User: The target is a toxin from Pseudomonadota, possibly a single domain: MGIGLAECAEAIREGRLLDQLESTNYPGQKIAVVEHNGYAFAVPYVENDEEIFLKTAFPSRKLTRKYLRN

The starting antibody Fv, numbered sequentially along each chain, is: VH: EVQLQESGPGLAKPSQTLSLTCSVTGSSNIFFSWNWIRKFPGNKLEYMGYIRYDGNTYYNPSLKSQISITRDTSKNHYYLQLNSVTTEDTATYYCARRILLIGALDVWGTGTTVTVSS VL: DIVLTQSPASLPVSLGQRATISCRASKSLLYGGITALHWYQQKPGQPPKPLIYLVSNLESGVPARFSGSGSGTDFTLNIHPVEEEDAATYYCQHYHSRRLTFGGGTKLEIK

Predicted starting complex, target first:
Amino acid sequence: MGIGLAECAEAIREGRLLDQLESTNYPGQKIAVVEHNGYAFAVPYVENDEEIFLKTAFPSRKLTRKYLRN
Amino acid sequence: EVQLQESGPGLAKPSQTLSLTCSVTGSSNIFFSWNWIRKFPGNKLEYMGYIRYDGNTYYNPSLKSQISITRDTSKNHYYLQLNSVTTEDTATYYCARRILLIGALDVWGTGTTVTVSS
Amino acid sequence: DIVLTQSPASLPVSLGQRATISCRASKSLLYGGITALHWYQQKPGQPPKPLIYLVSNLESGVPARFSGSGSGTDFTLNIHPVEEEDAATYYCQHYHSRRLTFGGGTKLEIK
């Protein structure tokens, strides 16, 4: 059910970035919310001045309801 | 549709500062950087540097004392300055959008040619 | 810094045949499970056009006769069958840790 780097990059360049959220559990970690095939995926990432590092992306029914309403 | 368009003087004289503009339409900034690349008459491509969506810049070490990249986020314009040019800076200059996650240049401008001669 | 060496520099090929373009890196391009190696096509008077990203993923609208493969230090762009419109210069490109490099280019010519 996860998506990989290529799918995340495609979502971003196609304007399917729905939101950016702060992580309450991991300082310095943010969450990109992207749409892929009708579902919202949470994509945790860490960013510094040189690089962006993605963590494992996962689908979220909560985020799908919030941003895509079905 | 995302579109990038370079503009510049066409001609410059040695020792002058070259100033180029990249005008961007149809693109957001988050998770992208805005990059300058030039193509020399022999068809070699040289990466010049970027400005990232958060304002961080990087310059190719070969150009570091000459180059400056800035932006006007309200206009979605990106600027290249290259100081003290010589005839070796004659090239076609491109701006390009880079996807930060994968490092690919997915949208390019049409290019603007600058000739440096006395 | 990583050097990308493309071969051949010039590649004459007959219509309908296979064109094979090589990009060799001075160091492995695998970092953190990711290989950021990309291919571009450039025709005279045009900007480079994205063809393939992350070694083997075709850009939207790119015909299936284009394919990319490779790992580590050795990468290949294949065109089969070659069509008239494929006459162009092809570049590989790598990105890692702020550094972006291009190969020297391969000019594909139709005989």
């Amino acid at each position: 059910m996860g998506i990989g780097l290529a799918e995340c990059a495609e979502a971003i360049r196609e304007g399917r970035l729905l939101d950016q959220l702060e992580s309450t559990n991991y300082p310095g970690q943010k969450i990109a919310v992207v749409e892929h095939n009708g579902y919202a995926f949470a994509v945790p990432y860490v960013e510094n001045d040189e690089e962006i590092f993605l963590k494992t992306a996962f689908p979220s029914r909560k985020l799908t309801r919030k941003y895509l309403r079905n | 549709e995302v579109q990038l368009q370079e503009s510049g003087p066409g001609l410059a004289k040695p020792s002058q500062t070259l100033s180029l503009t990249c005008s961007v339409t149809g693109s957001s900034n988050i998770f992208f950087s805005w990059n300058w690349i030039r193509k020399f008459p022999g068809n070699k491509l040289e990466y010049m540097g970027y400005i990232r969506y958060d304002g961080n810049t990087y310059y190719n070490p070969s150009l570091k004392s000459q180059i400056s990249i800035t932006r006007d986020t309200s206009k979605n314009h990106y600027y290249l300055q290259l100081n003290s040019v010589t005839t070796e800076d004659t090239a076609t200059y491109y701006c390009a959008r880079r996807i930060l996650l994968i490092g690919a240049l997915d949208v390019w401008g049409t290019g603007t040619t600058v000739t440096v001669s006395s | 810094d990583i050097v990308l060496t493309q071969s051949p520099a010039s590649l004459p090929v007959s219509l309908g045949q296979r064109a094979t373009i090589s990009c060799r890196a001075s160091k492995s391009l695998l970092y953190g499970g990711i290989t950021a190696l990309h291919w571009y096509q450039q025709k005279p008077g045009q900007p480079p056009k994205p063809l393939i990203y992350l070694v083997s993923n075709l850009e939207s609208g790119v015909p299936a006769r284009f394919s990319g493969s490779g790992s580590g230090t050795d990468f290949t762009l294949n065109i089969h069958p070659v069509e008239e419109e494929d006459a162009a210069t092809y570049y590989c490109q790598h990105y890692h840790s702020r550094r972006l490099t291009f190969g020297g280019g391969t000019k594909l010519e139709i005989k």

Model: All structures and binding effects here come from computation, not measurement.

User: The first round combines heavy Y53S and L100P with light Y31I and Y95D. Heavy Y53 hydrogen-bonds to target E47, and L100 rests on target I52. Light Y95 grazes target E50, while Y31 has no stable contact. What happens?

Model: The variant ranks far lower, with no reliable pose, so the starting design remains the working design. Proline may distort CDR-H3, and aspartate may repel target E50, but the effects can't be separated.

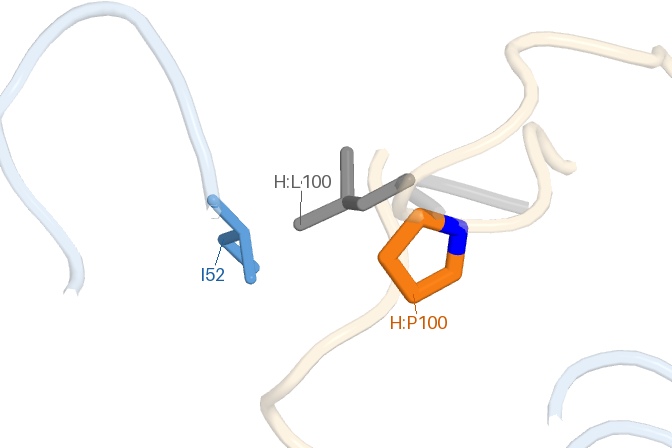
Heavy L100P near target I52, overlaid on the earlier pose, with the old side chain gray, the new one orange and the target blue. Each close-up shows one of several predicted models, with close polar atoms joined by dashes; some don't hold up in repeat predictions, and the text doesn't count them.

User: What about heavy I30N and L101F? I30 lies against target L17 and Q20, and L101 against target C8, I12 and L54.

Model: The pair comes out ahead in the prediction and enters the working design. N30 keeps its neighbors and adds a hydrogen bond to target Q20. F101 extends its reach to target L5 and A9, plausibly filling the hydrophobic patch between helix and strand more fully. Either mutation could account for the gain.

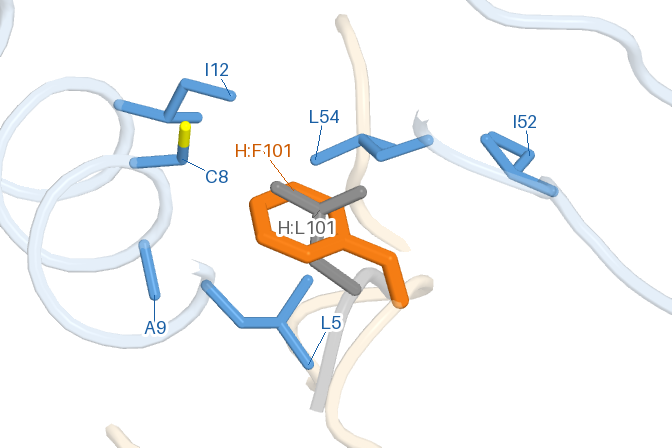
Heavy L101F with target L5, C8, A9, I12, I52 and L54.

User: Next come heavy F31Y and Y53S with light Y53R and Y95I. Heavy F31 nestles among target I12, L17, Q20, A32, Y45 and I52, and heavy Y53 bonds to target E47. Light Y53 touches target A6, and Y95 brushes target E50.

Model: This set falls far behind in the prediction and yields no trustworthy pose. A hydroxyl may be unwelcome in the largely nonpolar pocket around heavy F31, though the other mutations could also contribute.

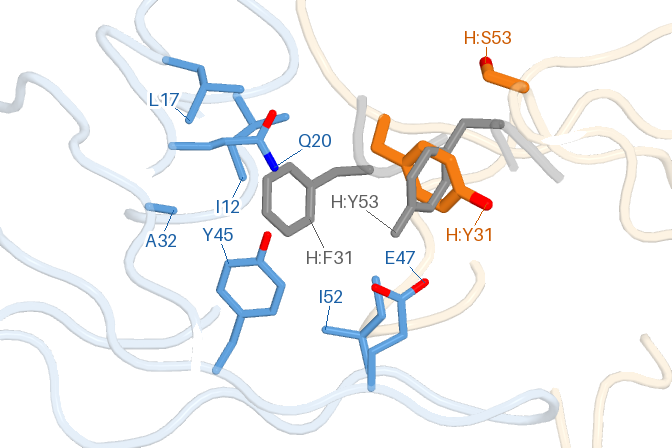
Heavy F31Y and Y53S on the earlier pose, near target I12, L17, Y45 and E47.

User: And heavy D106Q with light S97N? D106 only skims target R13, while S97 hydrogen-bonds to target E50 and, through a backbone bond, E51.

Model: They are predicted to impair binding greatly. The pose shifts: light N97 meets target D49 instead, heavy N30 loses target Q20, and heavy F31 loses target I12. Heavy Q106 still just skims target R13. The small serine may help position the antibody against the acidic loop.

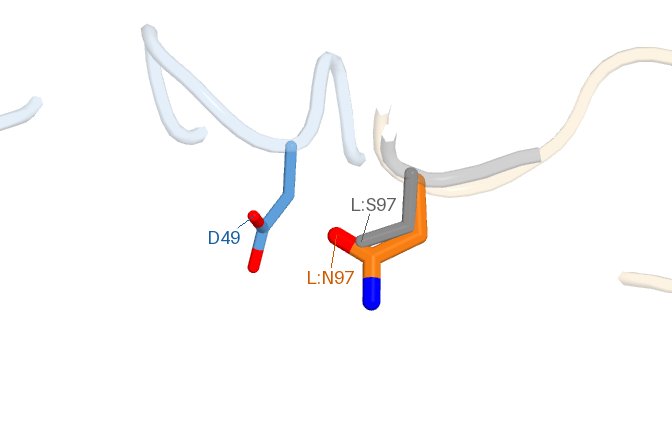
Light S97N near target D49, with the old binder laid onto the new pose.

User: Take heavy R52Y and F101Y with light N57S and R98I. Heavy R52 forms a salt bridge with target E47 and bonds to the target's N48 backbone, and F101 occupies the hydrophobic patch. Light R98 pairs with target E50, and N57 grazes target A6.

Model: The result ranks much lower, without a dependable pose. Removing both arginines probably leaves the acidic stretch short of partners, and the hydroxyl of heavy Y101 may suit its patch poorly.

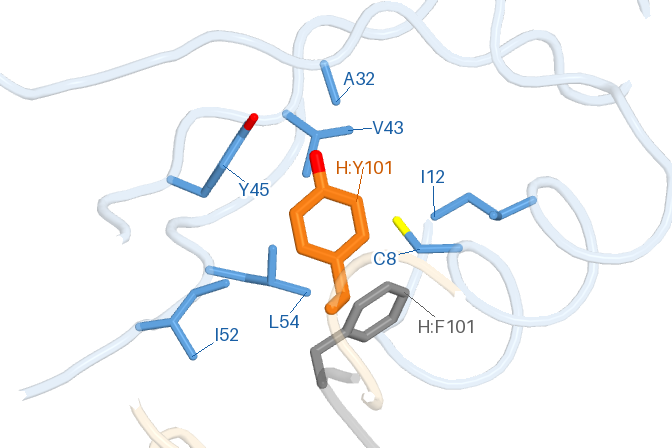
Heavy F101Y with target C8, I12, A32, V43, Y45, I52 and L54.

User: How do heavy R97K, I99L and F101T fare with light L54F? Heavy R97 is marginally near target R13, I99 contacts target A9 and R13, and F101 covers its patch. Light L54 meets target L5 and A6.

Model: They come out far behind in the prediction, and no convincing pose emerges. Threonine seems too small and polar to replace the ring at heavy 101, but this round doesn't isolate it.

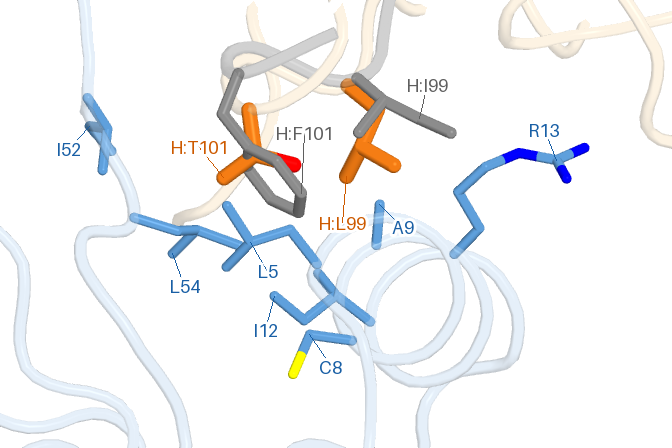
Heavy F101T and I99L near target C8, A9, I12, R13 and L54.

User: What does heavy Y53I do alone? The tyrosine leans on target E47 and hydrogen-bonds to it.

Model: It ranks higher and joins the working design. Heavy I53 makes no lasting target contact. Elsewhere, heavy D106 gains a salt bridge with target R13, heavy N29 reaches target L17, and light Y95 bonds to target E51, while light S97 loses its bonds. The contacts don't clearly explain the gain, but the tyrosine's hydrogen bond appears dispensable.

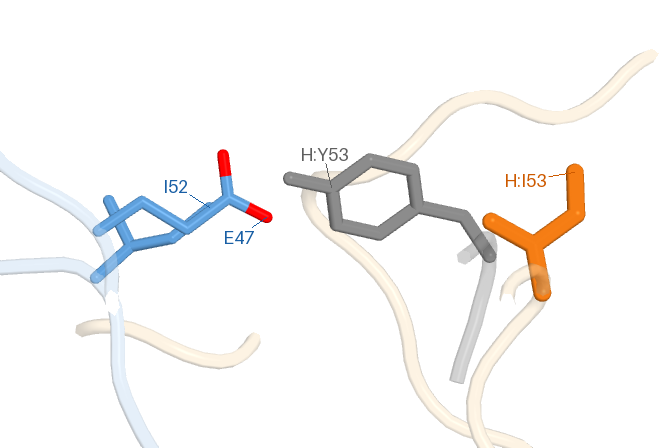
Heavy Y53I near target E47 and I52.

User: Now consider heavy A104M and light I34Y. A104 has no steady partner, and I34 touches target L5.

Model: The ranking is essentially unchanged, so neither is kept. Heavy M104 reaches target R13, and light Y34 still touches target L5. These peripheral positions seem to tolerate extra bulk.

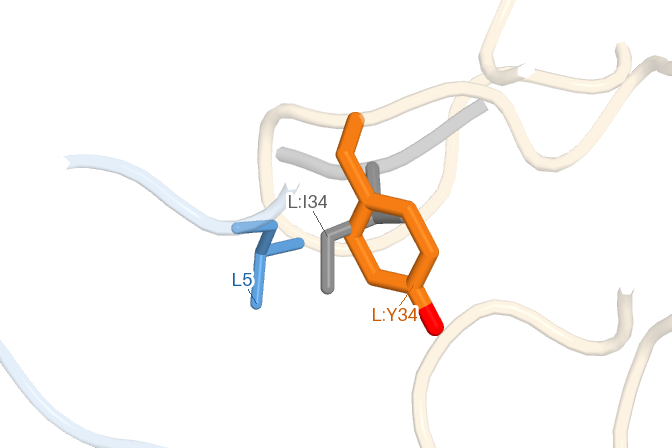
Light I34Y beside target L5.

User: What of heavy R52E and N56Y with light E59Q and S97N? Heavy R52 holds target E47 and the N48 and D49 backbone, and N56 touches target D49. Light E59 pairs with target R13 but sits near target E10's like charge, and S97 brushes target E50 and E51.

Model: Predicted binding is severely impaired, with no credible pose. Glutamate at heavy 52 would likely repel target E47, and glutamine at light 59 cannot form a salt bridge.

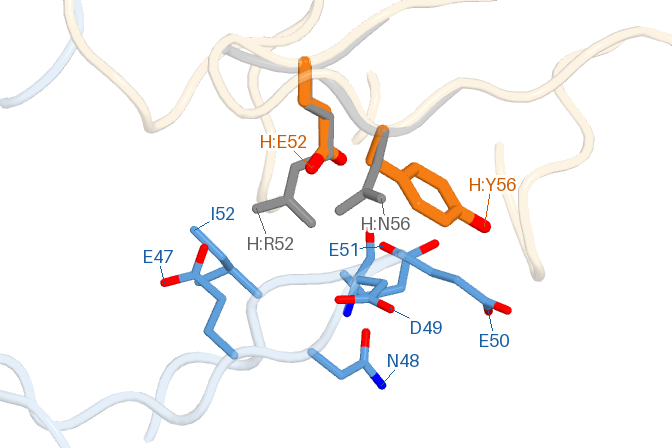
Heavy R52E and N56Y on the earlier pose, by target E47, N48, D49 and E50.

User: Another round has heavy F31L, R52L and I99L with light E59A. Heavy F31 fills its pocket, R52 pairs with target E47, and I99 meets target A9 and R13. Light E59 also pairs with target R13.

Model: This variant ranks far lower too, and its placement is uncertain. It removes charged partners and an aromatic ring together, so the loss plausibly has several sources.

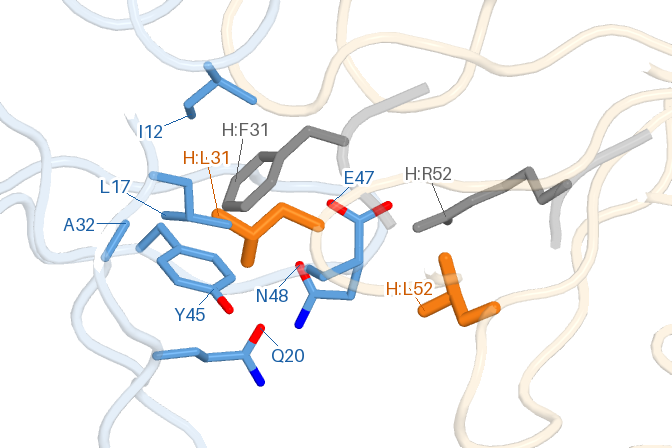
Heavy F31L and R52L near target I12, L17, Y45, E47 and N48.

User: And heavy Y50F and R98L with light Y31H and I34Y? Heavy Y50 just reaches target D49 and E50, and light I34 touches target L5. The other two have no regular contact.

Model: The combination is predicted to improve binding, and all four are carried forward. Among them, only light Y34 steadily touches the target, still at L5. Heavy F101 trades target L5 for I52, and light S97 regains its bond to target E50. The benefit may be indirect, through loop shape, and no single mutation can be credited.

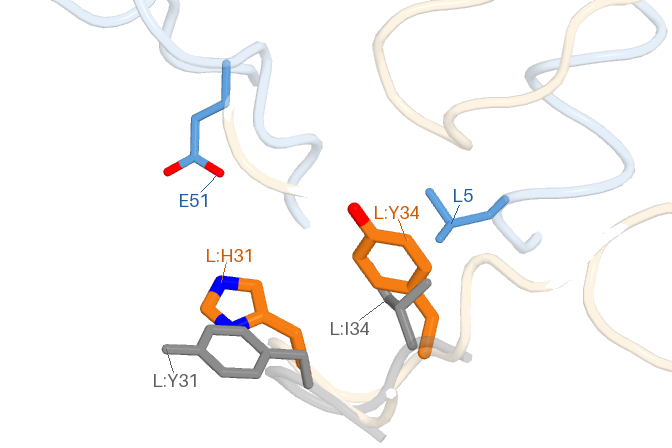
Light I34Y and Y31H near target L5 and E51.

User: What about heavy I102V and light Y53A? I102 sits against target A9, and Y53 against target A6.

Model: The pair comes out behind in the prediction. Heavy V102 only grazes target L5 and A9, and light A53 loses steady contact. The shorter side chains probably leave this face of the helix less well covered.

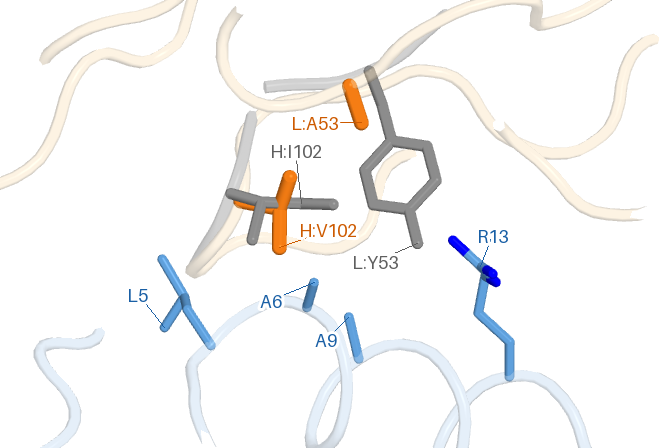
Heavy I102V and light Y53A with target L5, A6, A9 and R13.

User: Next are heavy F31M and light S97V. F31 is in its pocket between target I12, L17, Q20, A32, Y45 and I52, and S97 bonds to target E50.

Model: Together they rank much lower. Heavy M31 misses target A32 and I52, and light V97 touches target E50 and E51 without hydrogen bonding. Flexible methionine may fill the pocket less well than a flat ring, and valine offers nothing polar to the acidic loop.

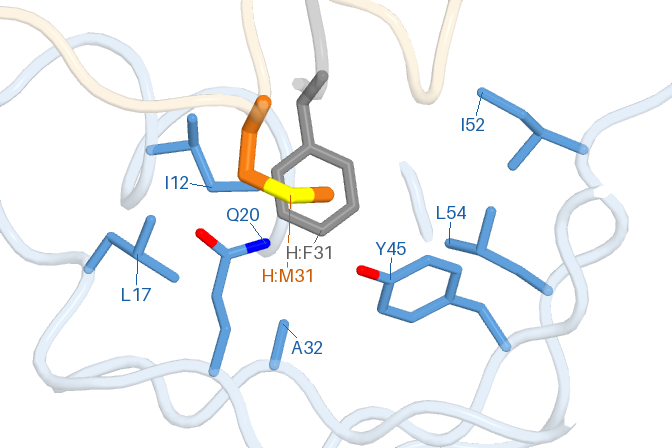
Heavy F31M with target I12, L17, Q20, A32, Y45, I52 and L54.

User: How does heavy F31Y do by itself in that same pocket?

Model: It is predicted to impair binding sharply. Heavy Y31 gains a hydrogen bond to target Y45 but loses target I52. Heavy N30 loses a bond to target E47, and heavy R52 its bond to the target's N48 backbone. The pocket seems so closely fitted to phenylalanine that a hydroxyl disturbs neighboring contacts, even when it finds a partner.

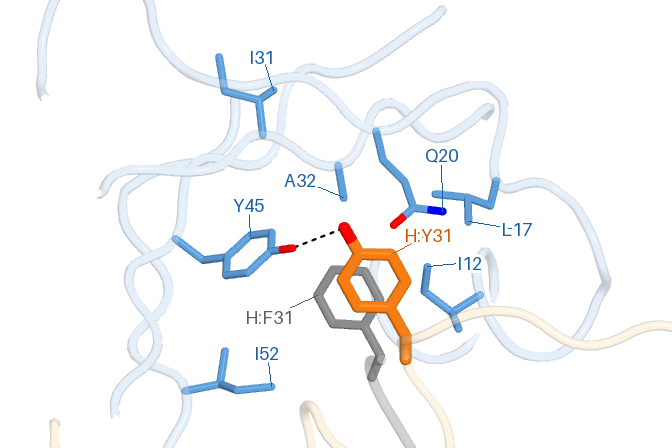
Heavy F31Y with target I12, L17, Q20, I31, A32, Y45 and I52.

User: And heavy F31Y paired with heavy N30L? Beside the F31 pocket, N30 hydrogen-bonds to target Q20 and E47.

Model: This also lands far behind in the prediction. Heavy Y31 again bonds to target Y45 and misses I52, while heavy L30 merely touches target Q20. Since the tyrosine alone is so costly, the leucine's share is unclear.

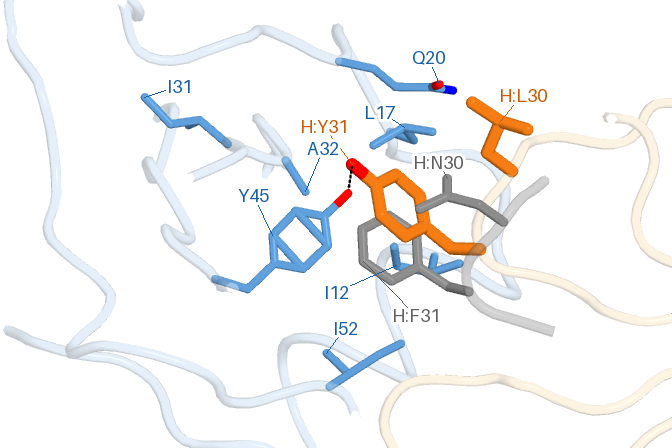
Heavy F31Y and N30L near target I12, L17, Q20, A32, Y45 and I52.

User: What happens with heavy F101L and light R98K? F101 contacts target C8, A9, I12, I52 and L54, and R98 forms a salt bridge with target E50.

Model: The design ranks far lower. Heavy L101 loses target A9 and I12, and light K98 touches target E50 without the salt bridge. Both the broad ring and arginine's geometry may matter, though their effects are mixed here.

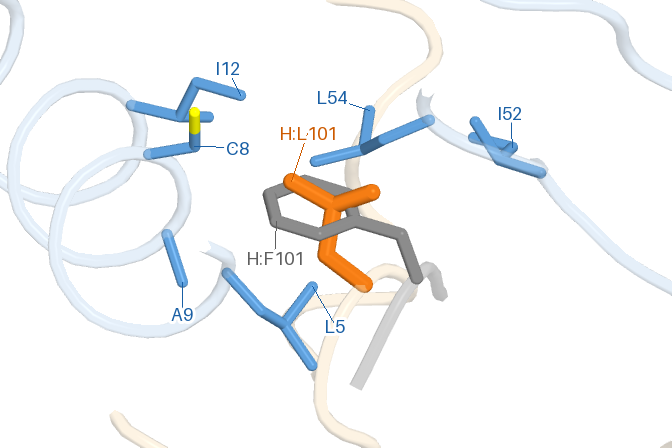
Heavy F101L with target L5, C8, A9, I12, I52 and L54.

User: And heavy R52N alone? The arginine pairs with target E47 and bonds to the target's N48 backbone.

Model: Predicted binding is greatly impaired. Heavy N52 loses both interactions and only brushes target D49. This position likely needs arginine's reach and positive charge, which fits the poor showing of variants carrying tyrosine, glutamate or leucine here.

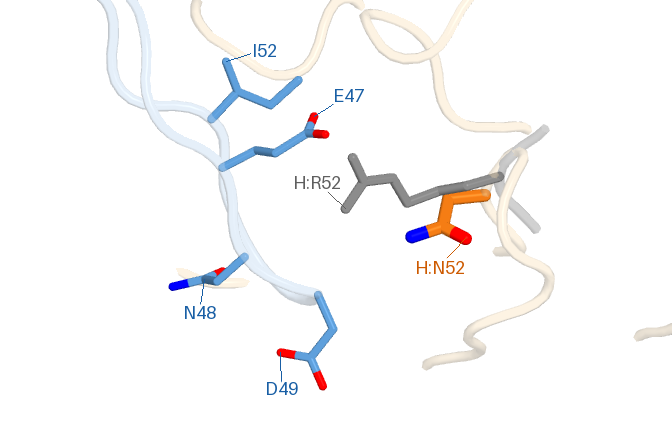
Heavy R52N near target E47, N48, D49 and I52.

User: What about heavy L100M and F101V with light H31S and Y53R? Heavy L100 rests on target I52, and F101 spans the hydrophobic patch. Light Y53 meets target A6, and H31 has no stable partner.

Model: The set comes out far behind in the prediction, with no reliable pose. Valine probably underfills the patch, although any of the mutations could contribute.

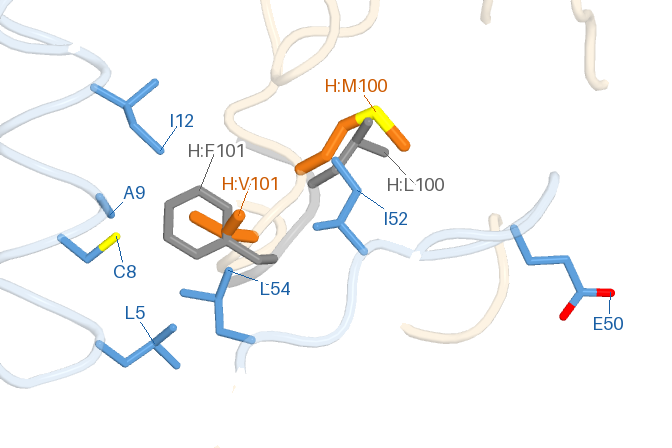
Heavy F101V and L100M near target C8, A9, I12, I52 and L54.

User: Which design is best overall, and what does this target want?

Model: The best carries heavy I30N, Y50F, Y53I, R98L and L101F with light Y31H and I34Y. It ranks far higher than the start, with a confidently predicted interface: VH: EVQLQESGPGLAKPSQTLSLTCSVTGSSNNFFSWNWIRKFPGNKLEYMGFIRIDGNTYYNPSLKSQISITRDTSKNHYYLQLNSVTTEDTATYYCARLILFIGALDVWGTGTTVTVSS VL: DIVLTQSPASLPVSLGQRATISCRASKSLLHGGYTALHWYQQKPGQPPKPLIYLVSNLESGVPARFSGSGSGTDFTLNIHPVEEEDAATYYCQHYHSRRLTFGGGTKLEIK

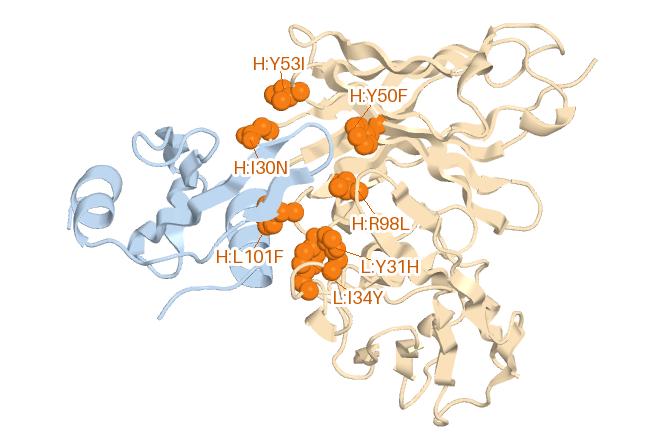
The final complex, with the target pale blue, the binder pale orange and side chains that differ from the start as orange spheres.

The predictions favor phenylalanine at heavy 31, in the pocket around target I12, L17, A32 and Y45, and at heavy 101, against target C8, A9, I12, I52 and L54. Heavy I99, L100 and I102 and light Y34 and Y53 extend that nonpolar cover.

Around this core, they favor complementary polar groups. Arginine at heavy 52 meets target E47, arginine at light 98 meets target E50, and light E59 meets target R13. Heavy N30 and light S97 supply hydrogen bonds.

The evidence is firmest at heavy 31 and 52, where single mutations are costly in the prediction. Avoid adding a hydroxyl at the first or losing the long positive side chain at the second. The combined rounds also argue against shrinking heavy F101, trimming side chains along the helix, or removing partners of the acidic loop.